Editing an antibody Fv against the DinI-like protein Z3305/ECs2939

This site asks a binder to satisfy a helical stretch crowded with carboxylates, which are costly to strip of water, while also covering aromatic side chains and accommodating nearby lysines. The target is the DinI-like protein Z3305/ECs2939 from prophage CP-933V of Escherichia coli O157:H7, and the binder is an antibody Fv. All structures and changes in binding come from computation, not experiment.

Target sequence: MRVEICIAKEKITKMPNGAVDALKEELTRRISKRYDDVEVIVKATSNDGLSVTRTADKDSAKTFVQETLKDTWESADEWFVR

Starting design: VH: EVQLLESGGGLVQPGGSLRLSCAASGFNLRRLTMSWVRQAPGKGLEWVSSINPLATSGYYADSVKGRFTISRDNSKNTLYLQMNSLRAEDTAVYYCARIPFRGRYPGGNSYVWGQGTTVTVSS VL: QAVLTQPASLSASPGASASLTCTLRSGISVGSYHIYWYQQKPGSPPQYLLRYKSDSDKQQGSGVPSRFSGSKDASANAGILLISGLQSEDEADYYCMITDNMRAVFGGGTKLTVL

The two are predicted to dock like this:
Amino acid sequence: MRVEICIAKEKITKMPNGAVDALKEELTRRISKRYDDVEVIVKATSNDGLSVTRTADKDSAKTFVQETLKDTWESADEWFVR
Amino acid sequence: EVQLLESGGGLVQPGGSLRLSCAASGFNLRRLTMSWVRQAPGKGLEWVSSINPLATSGYYADSVKGRFTISRDNSKNTLYLQMNSLRAEDTAVYYCARIPFRGRYPGGNSYVWGQGTTVTVSS
Amino acid sequence: QAVLTQPASLSASPGASASLTCTLRSGISVGSYHIYWYQQKPGSPPQYLLRYKSDSDKQQGSGVPSRFSGSKDASANAGILLISGLQSEDEADYYCMITDNMRAVFGGGTKLTVL
């Protein structure tokens, strides 16, 4: 499974040092509880976006990843230690 | 002892500006989601803004978006609220607080609210 | 239409129970949200009481007595704070709150009087 997370440039430049890498690690950890061979990629783009590829059930996987990203971002107090 | 102490409130004319400060002691703001909540005289609580440790920019209530800016200075362990283009309806006690987002509130600092600082916007 | 609606006041006798409601507007479902409850006494900041989403996903605030509990009434689209064994110290303003997308919304508050 390949997960691409696009973060708008004006948001990503305002993230603290190490936050992008920490987010990738935590998402990989959470998504890997349900899916095998997970690769998470975070890109700076003009607009926010999410794509999920290399999986048999893209609609279910995308829904799960969207909710996982929202939960991970909103619970940063619990896991972001860098 | 864990404390939040707000300051910077006062009397200001409509269209004016104020910067509120919230000094934290006994714990570190760096890794925490922090919020501003206000309460107009005789009225209920209104969430104003929050800042998340993954971002240096904040989230805002629609009533203040574009006029207010939340920020923090980790070296001073202090949260700020820059308030511009103030209106009479911004008159309130402003609390610095931890507001839980998603799930269980982490740690013993989950209950911390400041005592508030009063902002009065009047001609 | 307000996102969260609470009755402005409620009265109950010492030793009785009070049931405080927090009704979500049409278009959103109480089942989807954690309902947070706060107590505020005059001259003091609010204090966190508890959070309720379901019987398997809830949290009591530290030091909050077990006579405070949360539930939901799905048919009324409402969160409920139940206070049993009312004491005079329970006289306060009570606020519900929900969160979504890093935003929070409080209800208008209920003034509970213990007579």
């Amino acid at each position: 499974m390949r997960v691409e997370i696009c973060i708008a440039k004006e948001k990503i430049t305002k993230m603290p040092n190490g936050a992008v890498d920490a987010l990738k690690e935590e998402l990989t950890r959470r998504i890997s509880k349900r899916y095998d061979d997970v690769e998470v990629i975070v890109k700076a783009t003009s607009n926010d976006g999410l794509s999920v590829t290399r999986t048999a059930d893209k609609d279910s996987a995308k829904t799960f990843v969207q909710e996982t990203l929202k939960d991970t971002w909103e619970s940063a107090d619990e896991w972001f230690v860098r | 002892e864990v404390q939040l102490l707000e300051s910077g409130g006062g009397l200001v004319q409509p269209g004016g500006s104020l910067r509120l400060s919230c000094a934290a002691s006994g714990f570190n703001l760096r890794r925490l989601t922090m919020s501003w909540v206000r309460q107009a005289p005789g009225k209920g609580l209104e969430w104003v803004s929050s800042i998340n440790p993954l971002a240096t920019s904040g989230y805002y209530a629609d009533s203040v978006k574009g006029r207010f800016t939340i920020s923090r200075d980790n070296s001073k362990n202090t949260l700020y609220l820059q308030m511009n283009s103030l209106r009479a309806e911004d008159t309130a006690v402003y609390y610095c607080a931890r507001i839980p987002f998603r799930g269980r509130y982490p740690g013993g600092n989950s209950y911390v609210w400041g005592q508030g600082t009063t902002v009065t916007v009047s001609s | 239409q307000a996102v969260l609606t609470q009755p402005a006041s409620l009265s109950a006798s010492p030793g009785a129970s009070a049931s405080l409601t927090c009704t979500l507007r049409s278009g959103i479902s109480v089942g989807s949200y954690h309902i947070y409850w706060y107590q505020q006494k005059p001259g003091s900041p609010p204090q966190y009481l508890l959070r309720y989403k379901s019987d398997s996903d809830k949290q009591q605030g530290s030091g909050v007595p077990s006579r405070f509990s949360g539930s939901k009434d799905a048919s009324a689209n409402a969160g409920i704070l139940l206070i049993s064994g009312l004491q005079s110290e329970d006289e306060a303003d009570y606020y519900c709150m929900i969160t979504d997308n890093m935003r929070a919304v409080f209800g208008g508050g209920t003034k509970l009087t213990v007579l």

The prefixes H: and L: mark the binder's heavy and light chains, and unprefixed residues belong to the target. Numbering is sequential along each chain. Each candidate is built on, and compared with, the template, meaning the best design so far.

1. H:L32Y/H:N109I leaves predicted binding about the same and is not kept. H:Tyr32 rests against Asp77, which the leucine only grazes, but Asp77 loses a hydrogen bond from H:Thr33 and its salt bridge with H:Arg98, perhaps offsetting the added packing. Neither residue at H:109 makes a lasting contact.

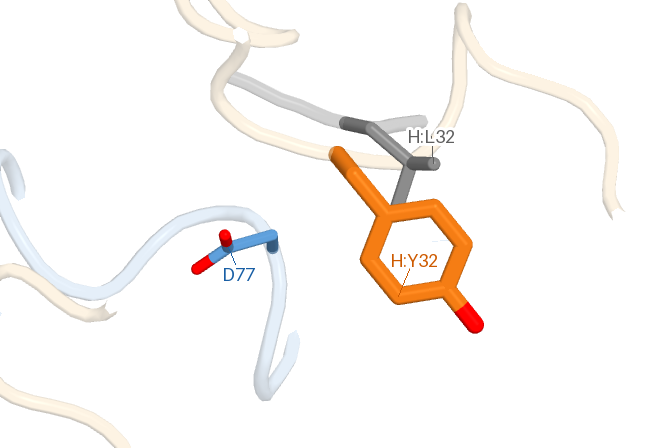
H:L32Y beside Asp77, with the old side chain in gray, the new one in orange and the target in blue. The close-ups each come from a single predicted structure, whose polar contacts are dashed; the text goes by what most predictions agree on, which may be fewer bonds.

2. H:L32K/H:N52I/H:G108K ranks about level with the template, which stays. In CDR-H2, H:Ile52 trades the asparagine's hydrogen bond to the Trp73 backbone for packing against that residue. Neither new lysine finds a salt bridge, despite the acidic surface.

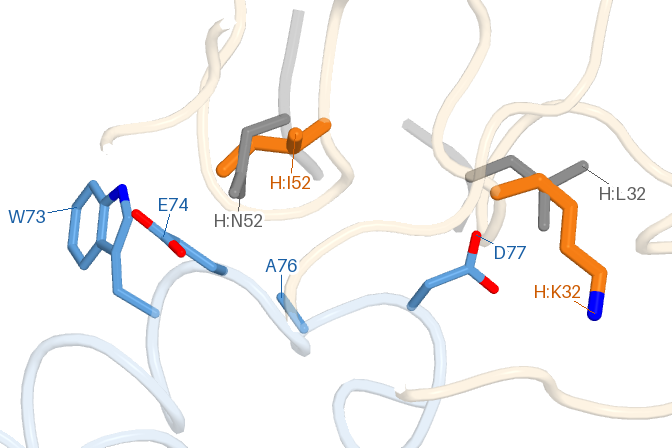
H:N52I and H:L32K with Trp73, Glu74, Ala76 and Asp77.

3. H:R30Q/H:N52A/L:N101I is expected to hurt greatly and is dropped. The original residues hydrogen-bond to the Arg82 backbone, the Trp73 backbone and Glu74, respectively. The candidate cannot be placed reliably on the target, and no single edit can be blamed.

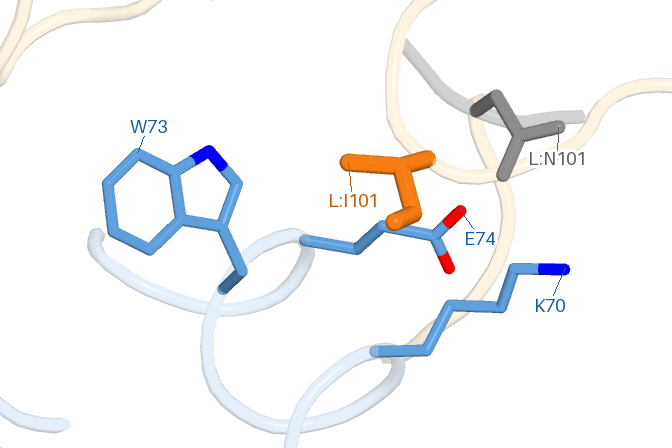
L:N101I with Lys70, Trp73 and Glu74.

4. With H:Y59M/H:F101N/L:D100E, predicted binding is much weaker. In the template, which is retained, H:Tyr59 hydrogen-bonds to Trp73, H:Phe101 brushes Glu74 and L:Asp100 pairs with Lys70. Methionine lacks the tyrosine hydroxyl, but the new binding mode is too uncertain to show which change matters.

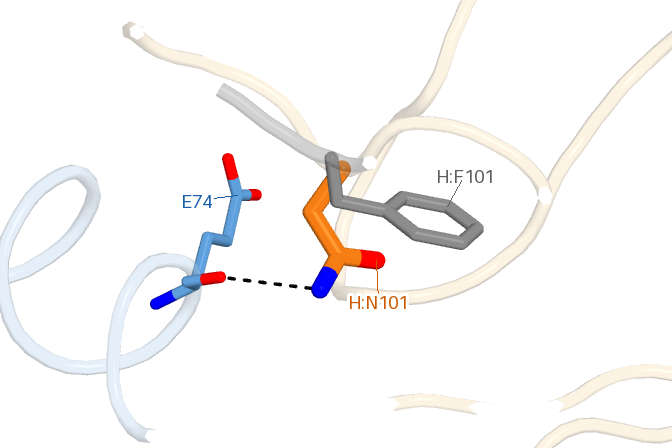
H:F101N beside Glu74.

5. H:L32K/H:F101L/L:A104V is computed to be unfavorable and is set aside. The replaced residues have little or no contact with the target and no dependable complex emerges, so contacts do not explain the loss. Because candidate 2 tolerates H:L32K, suspicion falls on the other two edits.

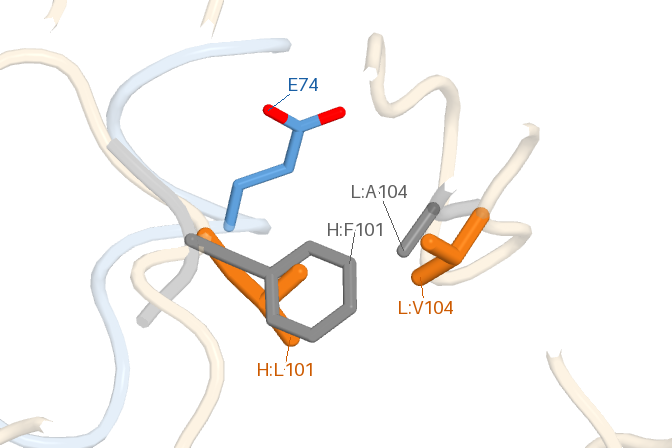
H:F101L and L:A104V with Glu74.

6. H:N52I/H:A55L makes the modelled interaction much stronger and becomes the template. H:Ile52 again exchanges a hydrogen bond for packing on Trp73, while H:Leu55 lies against Lys14 and Trp73, which alanine hardly reaches. Together they plausibly bury more of the tryptophan and the lysine's hydrocarbon stem, although neither edit is tested alone. Elsewhere, H:Arg104 gains a salt bridge with Asp71 and a backbone hydrogen bond to Glu78.

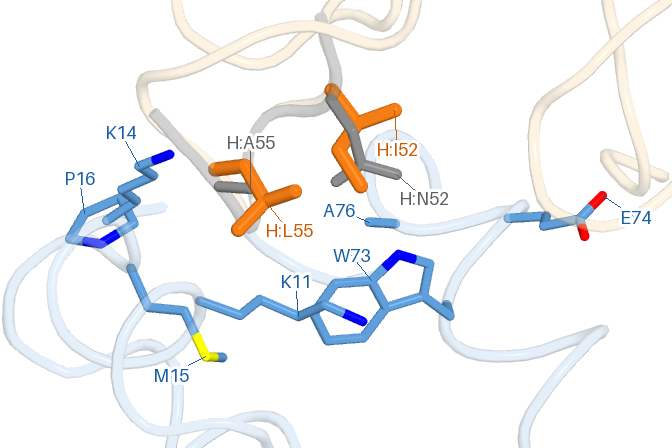
H:A55L and H:N52I with target residues including Lys14, Met15, Pro16 and Trp73.

7. H:G108D ranks lower and is not adopted. Neither residue at this CDR-H3 position holds a contact with the target, yet H:Arg102 loses its salt bridge with Glu67 and its packing against Lys70. The effect is probably indirect, through loop shape or added negative charge near an acidic site.

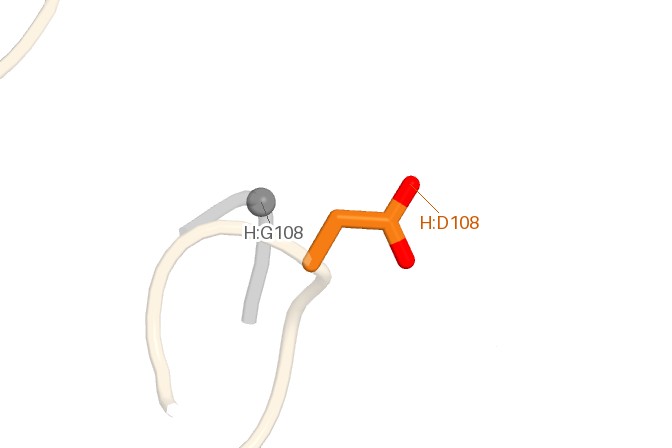
H:G108D, with the old binder laid onto the new pose and no target residue near enough to draw.

8. H:P100R/H:Y105R/L:H34Y is expected to help slightly, and all three edits are carried forward. H:Arg100 forms a salt bridge with Glu78, whereas proline only skims Glu74. H:Arg105 keeps the tyrosine's contacts with Glu78 and adds a hydrogen bond to its backbone. L:Tyr34 gives up a faint contact with Asp71. L:Lys53 now pairs with Glu67, but H:Arg104 releases Asp71, which may limit the gain.

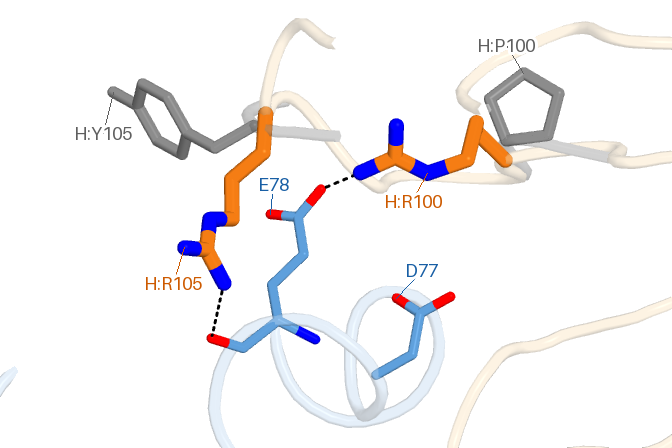
H:Y105R and H:P100R with Asp77 and Glu78.

9. H:R31W/H:F101K is computed to be strongly unfavorable and is discarded. It removes an arginine that lies against Val81 and hydrogen-bonds to the Arg82 backbone, along with the phenylalanine beside Glu74. Without a trustworthy bound structure, either edit could be responsible.

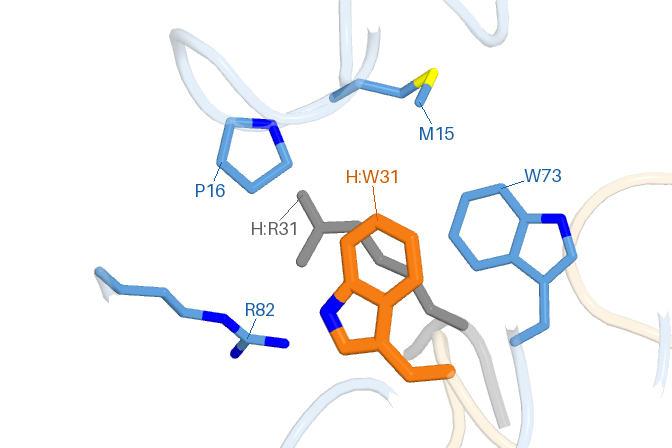
H:R31W with Met15, Pro16, Trp73 and Arg82, the old binder laid onto the new pose.

10. H:L55Y/H:R100Q/H:R104K has little effect on predicted binding, so the template stands. H:Tyr55 keeps Lys14 but exchanges Trp73 for Lys11, and H:Lys104 preserves the backbone hydrogen bond to Glu78. H:Gln100 forfeits the Glu78 salt bridge, a loss that new packing by H:Leu54, H:Ser57 and H:Phe101 may balance.

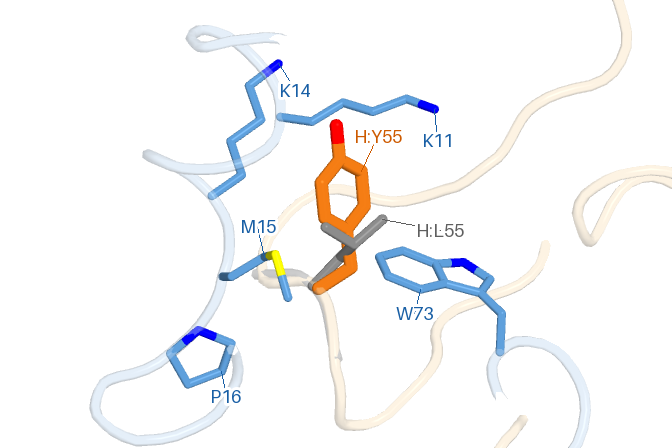
H:L55Y with Lys11, Lys14, Met15, Pro16 and Trp73.

11. H:T33K/H:L55D ranks far lower and is not kept. In the template, the H:Thr33 backbone hydrogen-bonds to Asp77 and H:Leu55 covers Lys14 and Trp73. Lysine may crowd the first site, or aspartate may resist burial at the second, but the model offers no reliable geometry to decide.

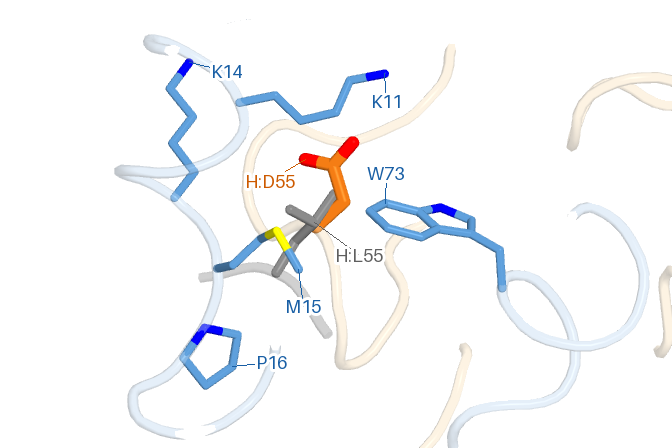
H:L55D with Lys11, Lys14, Met15, Pro16 and Trp73.

12. With H:L55F/H:Y59W, the modelled interaction gets weaker and the template is unchanged. H:Phe55 adds contacts with Lys11 and Met15, while H:Trp59 meets Glu10, Lys11 and Lys14 instead of hydrogen-bonding to Trp73. H:Ile52 also loses Trp73, suggesting that the larger rings extend their reach at the expense of the fit around that residue.

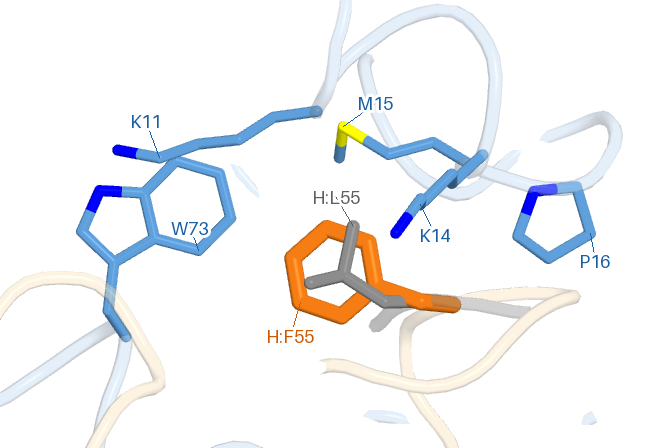
H:L55F with Lys11, Lys14, Met15, Pro16 and Trp73.

13. H:R104S is computed to be roughly neutral and is not carried forward. In this template, H:Arg104 binds Glu78 through its backbone, and serine does the same, which likely makes the long side chain dispensable.

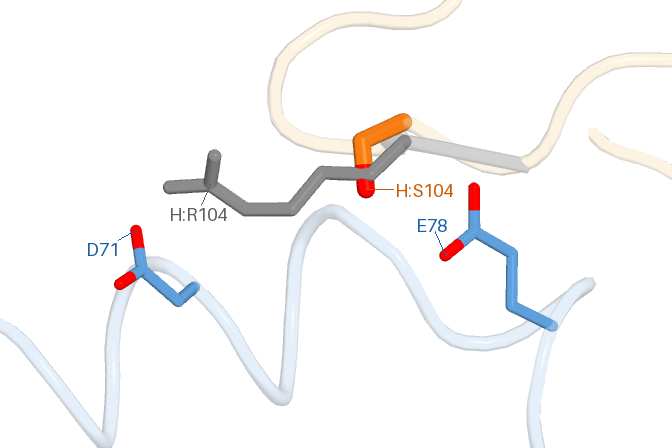
H:R104S with Asp71 and Glu78.

14. H:F101A makes predicted binding much weaker and is dropped. The phenylalanine only grazes Glu74, yet without it the Fv has no well-defined placement. Direct contact does not explain this. The ring may instead support the shape of CDR-H3, consistent with the losses in candidates carrying asparagine, leucine or lysine here.

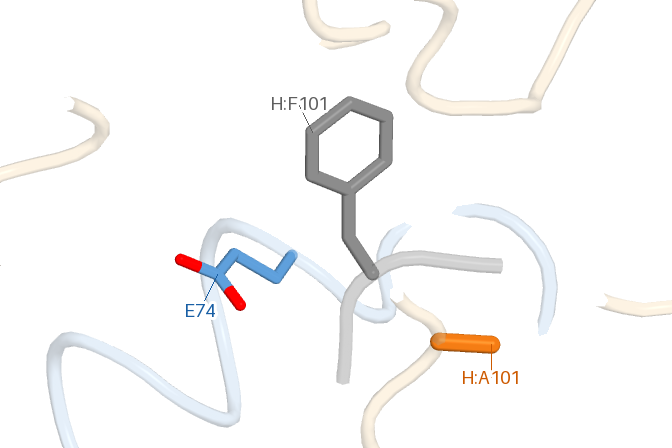
H:F101A beside Glu74.

15. H:G103Q ranks slightly higher and becomes the template. Where glycine scarcely meets the helix, glutamine fits against Ser75, Asp77 and Glu78 and hydrogen-bonds to Asp77, a natural pairing of amide and carboxylate. H:Arg104 regains Asp71 and L:Thr99 hydrogen-bonds to Glu74, but H:Arg100 loses its Glu78 salt bridge, possibly keeping the benefit small.

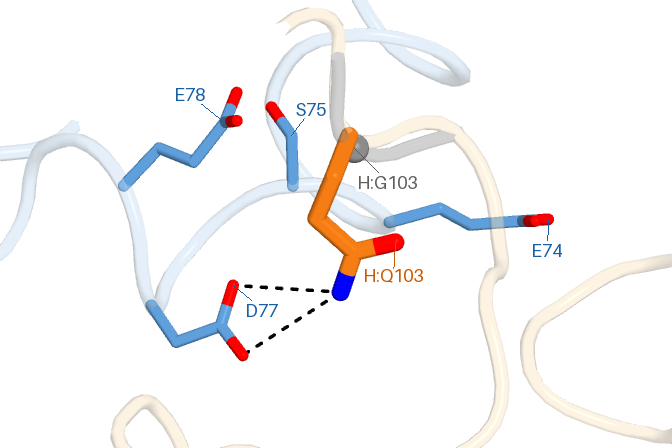
H:G103Q with Glu74, Ser75, Asp77 and Glu78.

16. H:R102W is expected to hurt severely and is discarded. Although close to the like-charged Lys70, the arginine forms salt bridges with Glu67, Asp71 and Glu74. Tryptophan keeps none of these and settles against Ser75 and Glu78, while H:Thr33 loses its hydrogen bonds to Asp77. Its packing apparently cannot replace the charge pairing.

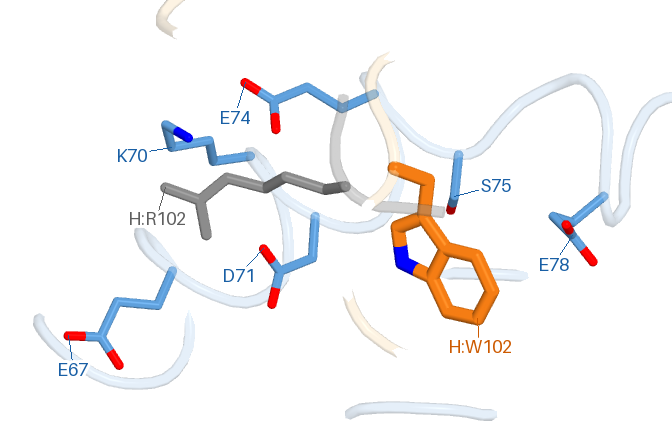
H:R102W with Glu67, Lys70, Asp71, Glu74, Ser75 and Glu78.

The best design overall is candidate 15, which carries H:N52I/H:A55L/H:P100R/H:G103Q/H:Y105R/L:H34Y. It ranks far higher than the starting design, and its interface is predicted with confidence.

Final design: VH: EVQLLESGGGLVQPGGSLRLSCAASGFNLRRLTMSWVRQAPGKGLEWVSSIIPLLTSGYYADSVKGRFTISRDNSKNTLYLQMNSLRAEDTAVYYCARIRFRQRRPGGNSYVWGQGTTVTVSS VL: QAVLTQPASLSASPGASASLTCTLRSGISVGSYYIYWYQQKPGSPPQYLLRYKSDSDKQQGSGVPSRFSGSKDASANAGILLISGLQSEDEADYYCMITDNMRAVFGGGTKLTVL

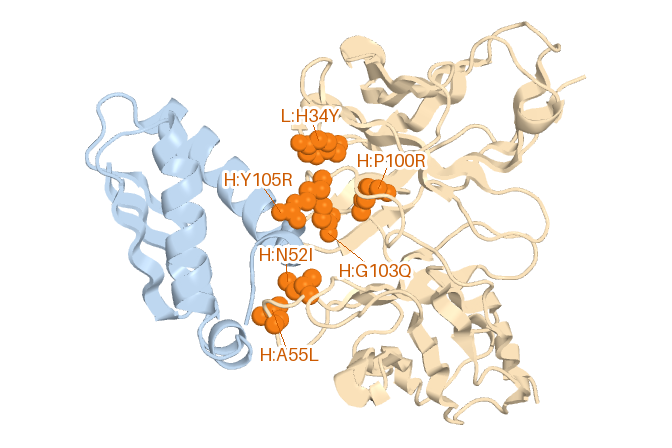
The whole final complex, with the target in pale blue, the binder in pale orange and side chains that differ from the start as orange spheres.

The predictions favor a binder that is nonpolar toward the aromatic patch and rich in hydrogen-bond donors toward the acidic helix. In CDR-H2, H:Ile52, H:Pro53, H:Leu54 and H:Leu55 together cover Lys14, Trp73, Ala76, Trp79 and Phe80, with H:Tyr59 hydrogen-bonding to Trp73. In CDR-H3, the favored residues are arginine at H:102 for the carboxylate cluster, phenylalanine at H:101, probably for support, and more modestly glutamine at H:103. H:Thr33 and H:Arg98 hold Asp77, H:Arg105 meets Glu78 and H:Arg31 engages the target's C-terminus, while H:104 tolerates other side chains.

The predictions argue against replacing H:Phe101 or H:Arg102 and against aspartate at H:108. Grouped edits also caution against enlarging H:55 and H:59 together, or placing charges at both H:33 and H:55. Added positive charge does not reliably improve predicted binding, and appears most useful where it can reach a target carboxylate.